Side-chain swaps in a minibinder against PCu(A)C

The target is the copper chaperone PCu(A)C from Streptomycetaceae.

Target sequence: MNRRITLAAALTLTAGLALAGCGDAAPKLEVVDAYMPQPVNQDMAGAYFTVKNNTDTADKLTSVTSNLAKDISIHKTVGSKMERVESLPVPANGTLQLGRGGNHLMFMGLKSKPTKNDVVTIQLHFANAEPVRVSVPVKAADYQPKH

Starting binder: SKSWEMLALIKGRDADGNKVSVNIVMKNGNELHVLDADGNEKTLTLPDDLAKLIDKAAKSDSDELTKAAQRRLVEFLGFKEAEYIELMFMVFDD

Folding the sequences together gives this model.
Amino acid sequence: MNRRITLAAALTLTAGLALAGCGDAAPKLEVVDAYMPQPVNQDMAGAYFTVKNNTDTADKLTSVTSNLAKDISIHKTVGSKMERVESLPVPANGTLQLGRGGNHLMFMGLKSKPTKNDVVTIQLHFANAEPVRVSVPVKAADYQPKH
Amino acid sequence: SKSWEMLALIKGRDADGNKVSVNIVMKNGNELHVLDADGNEKTLTLPDDLAKLIDKAAKSDSDELTKAAQRRLVEFLGFKEAEYIELMFMVFDD
């Protein structure tokens, strides 16, 4: 009884790559160099920071919230005018910079007047990314980052 | 009641060559409220022509009026030399 069964078990190795996700991923959007010059009155305060986008996908800063003020708006500067905008772009693999004389936040109608060395907590809201919580140190009213 | 407000930071040197800075806190008619680097608040009285010039600059898109207001404020505040001038207008919605 000669039985020849050629079983060709073709193991098809599908190069479908299902990577196991890492537990904690690095921040997709990273906020650095945050500061607030001590408000000179209780009506208005400015705030500044840099957003680093560590992803290949562009995003937008769309709103900011804080317990410090009910009205927090995003601005650009055009000449001597502060101009409210609906959003600021955060380029893919790039940065969004807020600084004196440039793009900035404006807090209107402060609930309290923070002083130098206080920390103000804010939350940045993006079109695509999860919100980012930022601790913003209050600096002297005439503070500028090093020149 | 105000339809606009100003923020300004002027840094430079006084007549003795010392570094000085002035924040403009607010303007109300001819009253200019300022804060120095030591945290001292002062109320100064603007000449009528300077107060009107600032109002014109705030209400227009003219770089020429803004530069004129900057030069006059530097002089009025007693700077010998201004090294940084930031003059910004915030418009309020009514």

All structures and effects on binding here are computed predictions, not measurements.

1. The binder bearing Glu5Asp/Asn23Asp is predicted to fall far short of the starting design. Originally, binder Glu5 rests against target Met44, and binder Asn23 against target Val40 and Ala141; the variant cannot be placed reliably. Shortening one side chain and putting a charge beside those nonpolar residues could both hurt.

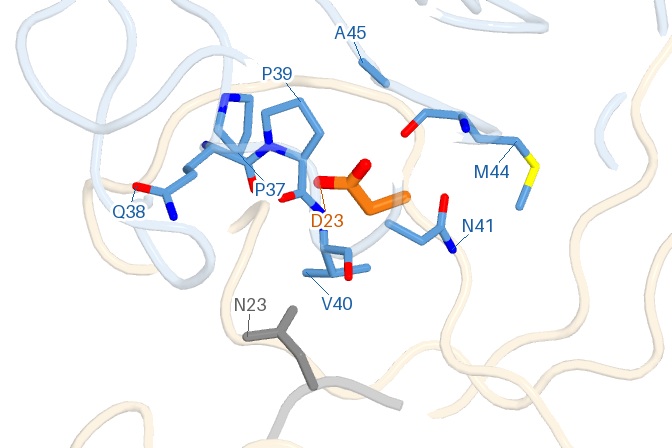
Asn23Asp laid onto the earlier pose near target Val40, Asn41 and Met44, with the old side chain gray, the new one orange and the target blue. Only one of the repeated predictions is pictured each time, with dashes for its possible hydrogen bonds; the description keeps to bonds found in a majority of the models.

2. Lys11Ala/Met88Asp versus the starting design: much weaker predicted binding. Binder Lys11 hydrogen-bonds to target Gln144 and the Asp142 backbone, while binder Met88 lies against target Thr77, Ser80 and Met82. No dependable complex emerges after the swaps. Alanine cannot make those bonds, and aspartate is probably a poor substitute for a greasy methionine.

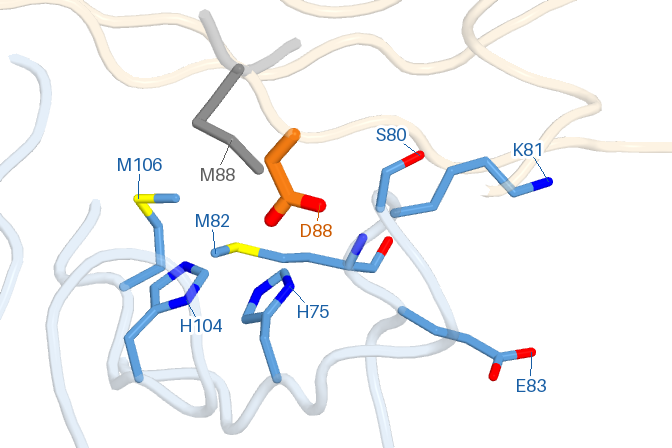
Met88Asp with target His75, Ser80 and Met82.

3. The Leu7Lys/Met90Leu variant is predicted to bind more strongly than the starting design. Binder Lys7 keeps leucine's contacts with target Met44, Met82 and Met106, presumably through its hydrocarbon stem, despite bringing a positive charge near target Arg100. Binder position 90 keeps target Met82 and trades His75 and Met106 for Met108. New salt bridges from binder Lys27 and Glu41 to target Asp43 and Lys113, respectively, may also help. Both swaps carry forward.

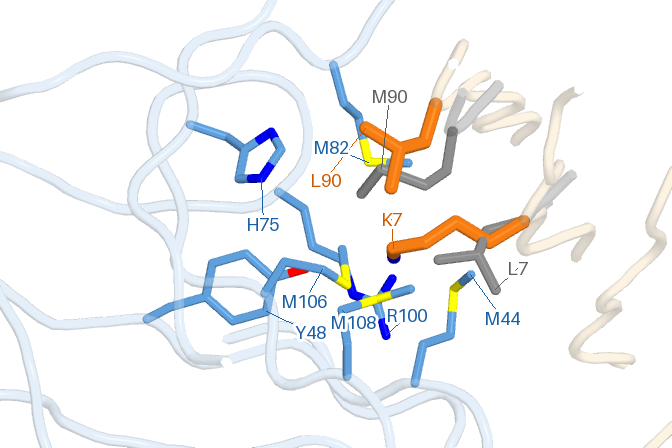
Leu7Lys/Met90Leu with target Met44, Met82, Arg100, Met106 and Met108.

4. With Leu35Asn/Met88Tyr, the binder is predicted to do far worse than the best design so far. Binder Leu35 covers target Val40 and Ala141, a nonpolar patch that should suit asparagine less well. Tyrosine may also be too rigid for the space by target Thr77, Ser80 and Met82, though the variant's placement is too uncertain to tell.

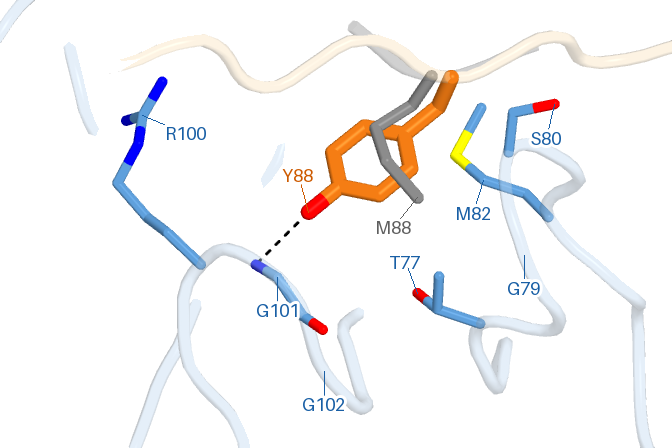
Met88Tyr beside target Thr77, Ser80 and Met82.

5. Lys11His/Leu87Arg against the best design so far: far weaker in the prediction. Binder Leu87 only grazes target Ser80, whereas binder Lys11 hydrogen-bonds to target Asp142 and Gln144. Histidine may lack the reach for those bonds, but without a trustworthy bound structure the new arginine remains a suspect too.

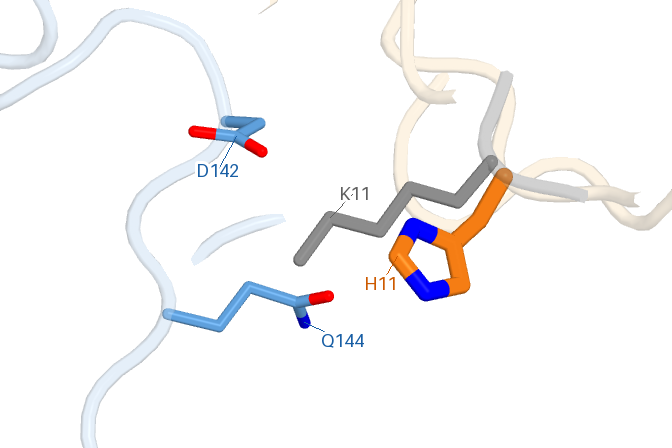
Lys11His beside target Asp142 and Gln144.

6. The Glu5Val/Asn23Leu variant is expected to bind less strongly than the best design so far. Binder Val5 hardly reaches target Met44, which the longer glutamate lay against. Binder Leu23 still touches target Ala141 but cannot make asparagine's hydrogen bond to its backbone. Binder Lys7 also loses target Met44 and Met106, so several losses probably add up.

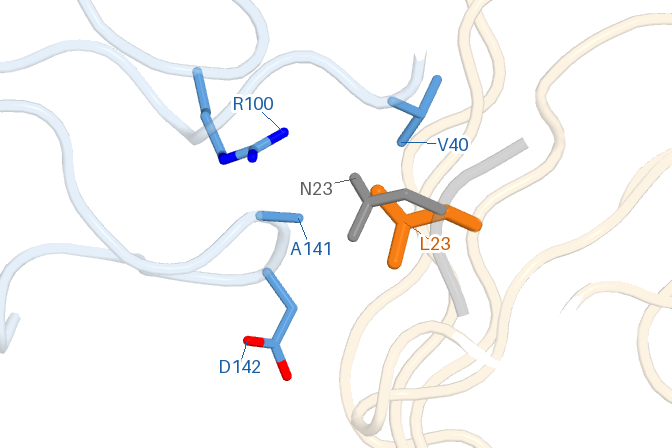
Asn23Leu with target Val40, Ala141 and Asp142.

7. The binder carrying Lys11Tyr/Val25Phe is predicted to trail the best design so far by a wide margin. The swaps remove the lysine that bonds to target Asp142 and Gln144 and enlarge the valine that meets target Val40. Aromatic rings may crowd either site, but no reliable arrangement is available to check.

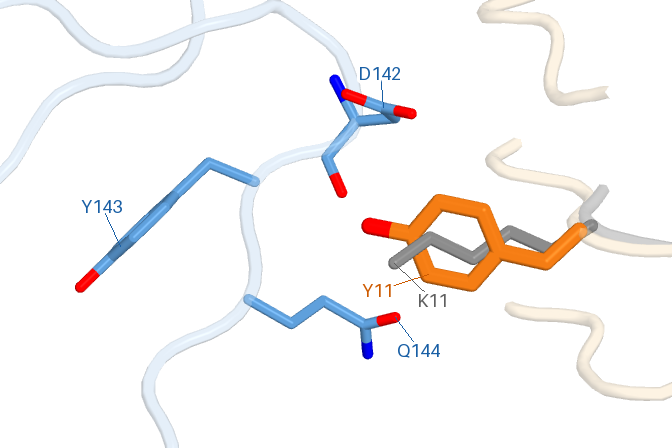
Lys11Tyr overlaid on the earlier pose, near target Asp142, Tyr143 and Gln144.

8. Lys2Pro/Met88Tyr versus the best design so far: much weaker computed binding. Binder Lys2 sits in a loop with no consistent target contact, yet the variant has no convincing binding mode. This second failure involving tyrosine at binder position 88 suggests the ring fits poorly by target Thr77, Ser80 and Met82, although proline could have its own cost.

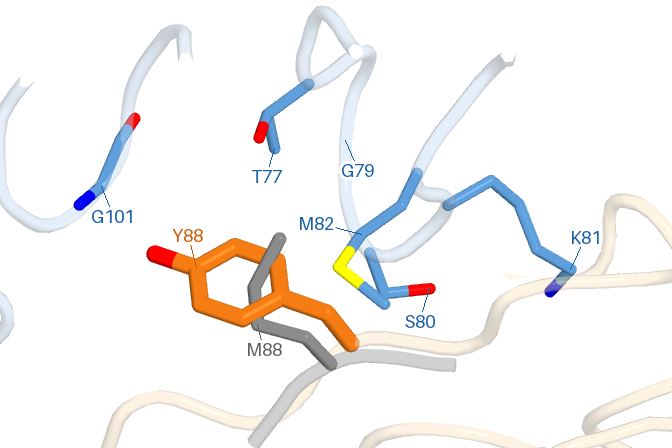
Met88Tyr with target Thr77, Gly79, Ser80 and Met82.

9. The Glu5Tyr/Met88Leu variant is modelled as binding more strongly than the best design so far. Binder Tyr5 stays on target Met44, and aromatic rings often pair well with methionine. Binder Leu88 retains target Thr77, Ser80 and Met82, while binder Lys7 gives up target Met44 and Met106 and gains a hydrogen bond to Tyr48. Either swap could supply the gain, and both are kept.

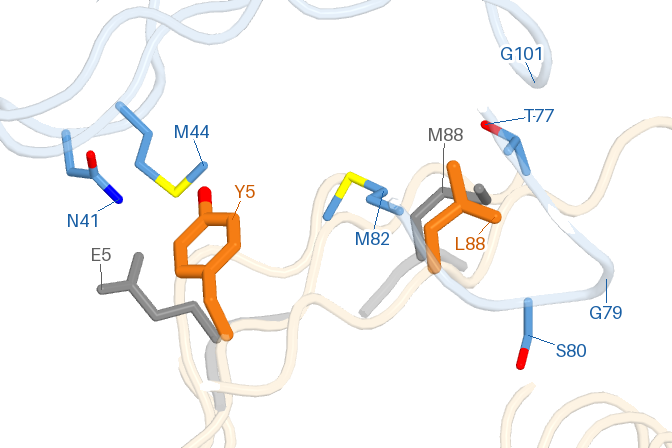
Glu5Tyr/Met88Leu with target Met44, Thr77, Ser80 and Met82.

10. The binder bearing Tyr84Phe/Leu88Asp is predicted to do much worse than the best design so far. Binder Phe84 keeps target Gln144 and adds Arg100, but binder Asp88 loses target Thr77 and Ser80, retaining only Met82. The binder shifts, and its Tyr5 leaves target Met44. Together with trial 2, this argues against aspartate at position 88.

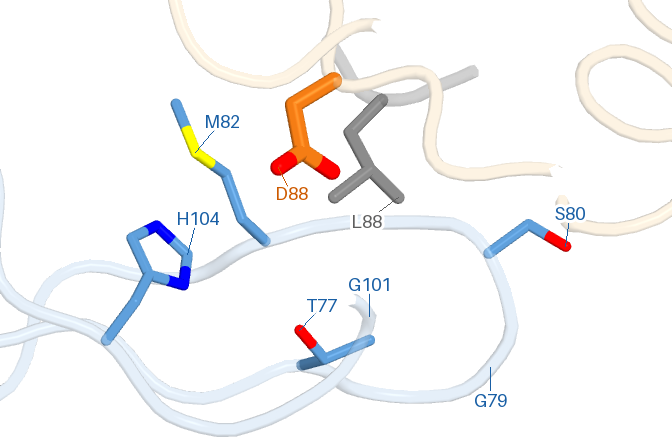
Leu88Asp near target Thr77, Ser80 and Met82.

11. Ser60Glu/Leu88Arg against the best design so far: about equivalent in predicted binding. Binder Arg88 touches target Thr77, Ser80 and Met82 as leucine did, perhaps because its flexible stem lets the charge point away. Binder positions 57 and 60 lose their backbone hydrogen bonds to target Lys81, while binder Lys7 regains target Met44 and Met106. These changes may cancel, and neither swap is kept.

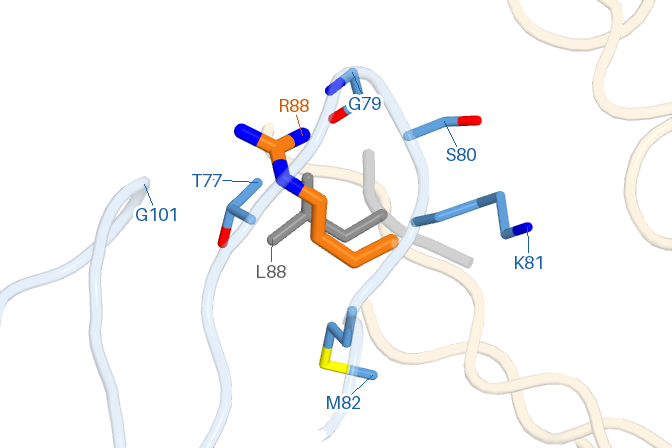
Leu88Arg with target Thr77, Ser80, Lys81 and Met82.

12. The Phe89Leu/Phe92Ile variant is expected to bind far less strongly than the best design so far. Binder Phe89 pairs backbone to backbone with target Ser80 and Met82, and binder Phe92 just brushes target Met108. Leucine could make the same backbone bonds, so the contacts do not readily explain why the complex becomes uncertain.

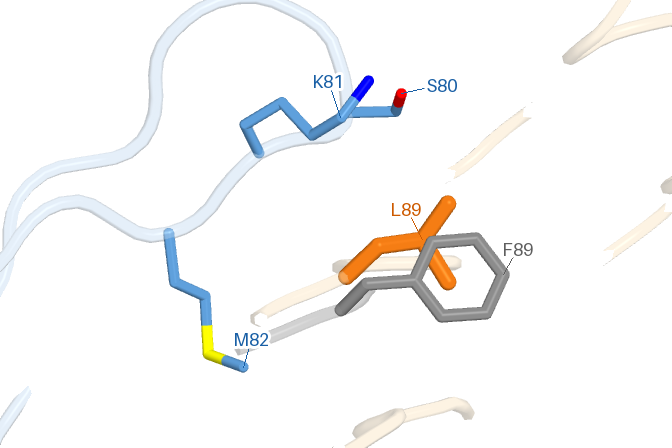
Phe89Leu alongside target Ser80, Lys81 and Met82.

13. With Ser21Lys/Tyr84Leu, the binder ranks far below the best design so far in the prediction. Binder Ser21 hydrogen-bonds to target Asp142, and binder Tyr84 leans on target Gln144; the variant finds no well-defined placement. Lysine complements aspartate in charge but may be too long here, and losing the tyrosine could also matter.

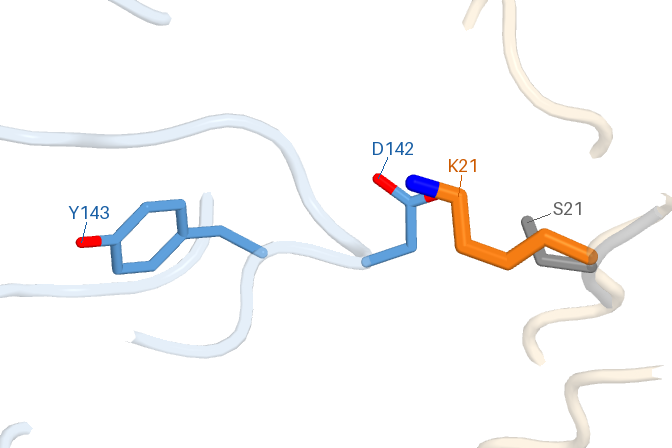
Ser21Lys superimposed on the earlier pose, by target Asp142 and Tyr143.

14. Ser21Arg/Val91Gln versus the best design so far: far weaker predicted binding. Another long, basic residue replaces the serine at target Asp142, while glutamine replaces a valine touching target Lys81. The bound arrangement is again unreliable, suggesting that small size matters more than opposite charge at binder position 21.

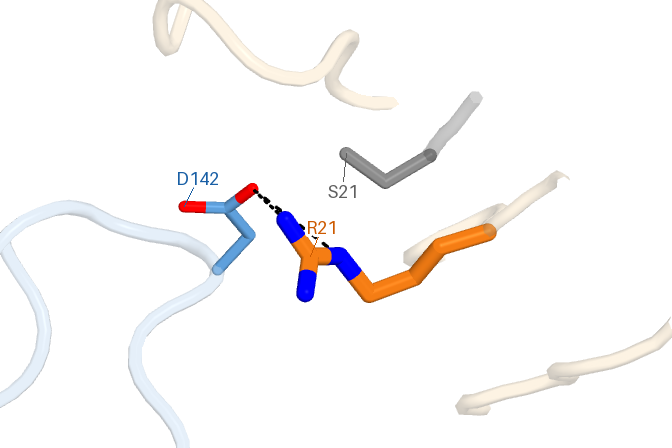
Ser21Arg next to target Asp142.

15. The Thr66Val/Leu88Thr variant is predicted to bind more strongly than the best design so far. Binder Val66, in the second helix, stays against target Ser80 without threonine's hydrogen bond. Binder Thr88 keeps target Ser80 and Met82 but loses Thr77. These losses do not explain the improvement; threonine's preference for strands may help, as may added contacts from binder Tyr5, Leu9 and Lys11 to target Asp43, Gln144 and Asp142, respectively. Both swaps carry forward.

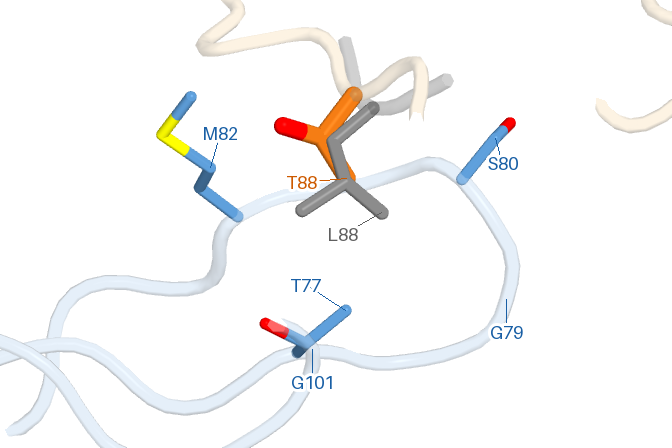
Leu88Thr beside target Thr77, Ser80 and Met82.

16. The binder bearing Glu41Asp/Glu86Lys is predicted to underperform the best design so far. Binder Asp41 preserves the salt bridge to target Lys113. Binder Lys86, however, loses glutamate's bridge to target Arg100 and only skims Thr77, Gly79 and Gly101, making the charge reversal the likelier cause.

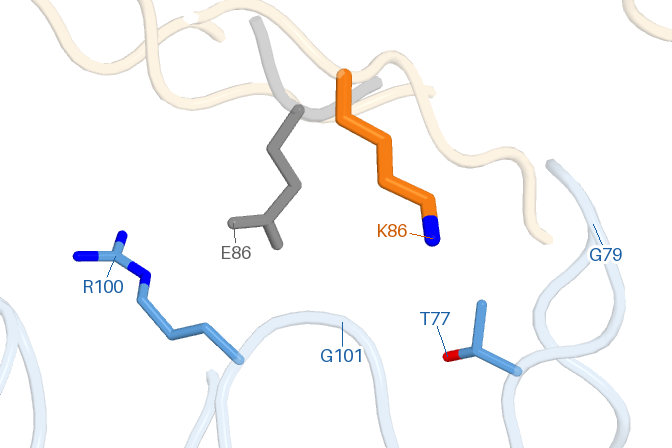
Glu86Lys with target Thr77, Gly79, Arg100 and Gly101.

17. Asn23Arg/Ala37Val against the best design so far: much weaker modelled binding. Binder Asn23 hydrogen-bonds to the backbone of target Ala141, while binder Ala37, in a loop, scarcely meets target Asp142. Arginine may not fit where asparagine did, though the variant cannot be positioned with any certainty.

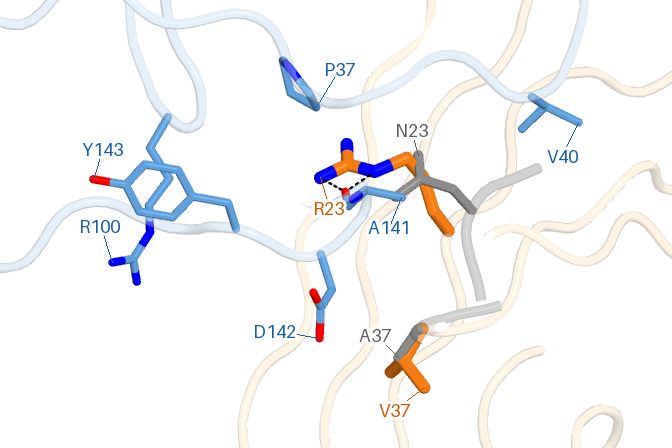
Asn23Arg/Ala37Val with target Val40, Arg100, Ala141 and Asp142.

The best design overall comes from trial 15. It carries Glu5Tyr/Leu7Lys/Thr66Val/Met88Thr/Met90Leu and is predicted to bind far better than the starting design.

Final binder: SKSWYMKALIKGRDADGNKVSVNIVMKNGNELHVLDADGNEKTLTLPDDLAKLIDKAAKSDSDELVKAAQRRLVEFLGFKEAEYIELTFLVFDD

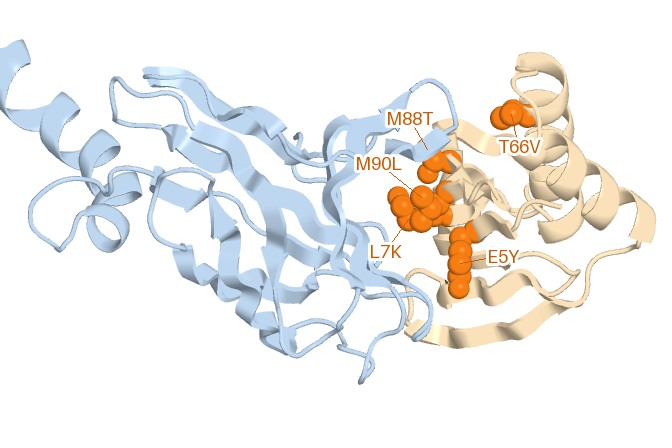
The final complex, with the target pale blue, the binder pale orange and the side chains that differ from the start as orange spheres.

Because the swaps came in pairs, preferences at single positions are inferences. The predictions favor a binder whose fifth strand pairs with target Ser80 and Met82 through binder Phe89, with hydrocarbon surface from binder Tyr5, Lys7 and Leu90 covering target Met44, Met82 and Met108. Binder position 88 accepts methionine, leucine, arginine or threonine, whereas every design with aspartate or tyrosine there fares much worse.

Along target Ala141, Asp142 and Gln144, the predictions favor keeping the binder's hydrogen-bonding set: a long lysine at 11, a small serine at 21 and a neutral asparagine at 23. They also favor aliphatic binder residues at 25 and 35 against target Val40, and glutamate at binder position 86 facing target Arg100. The binder changes they argue against are replacing Lys11 or Asn23, putting a long basic side chain at 21, and reversing the charge at 86.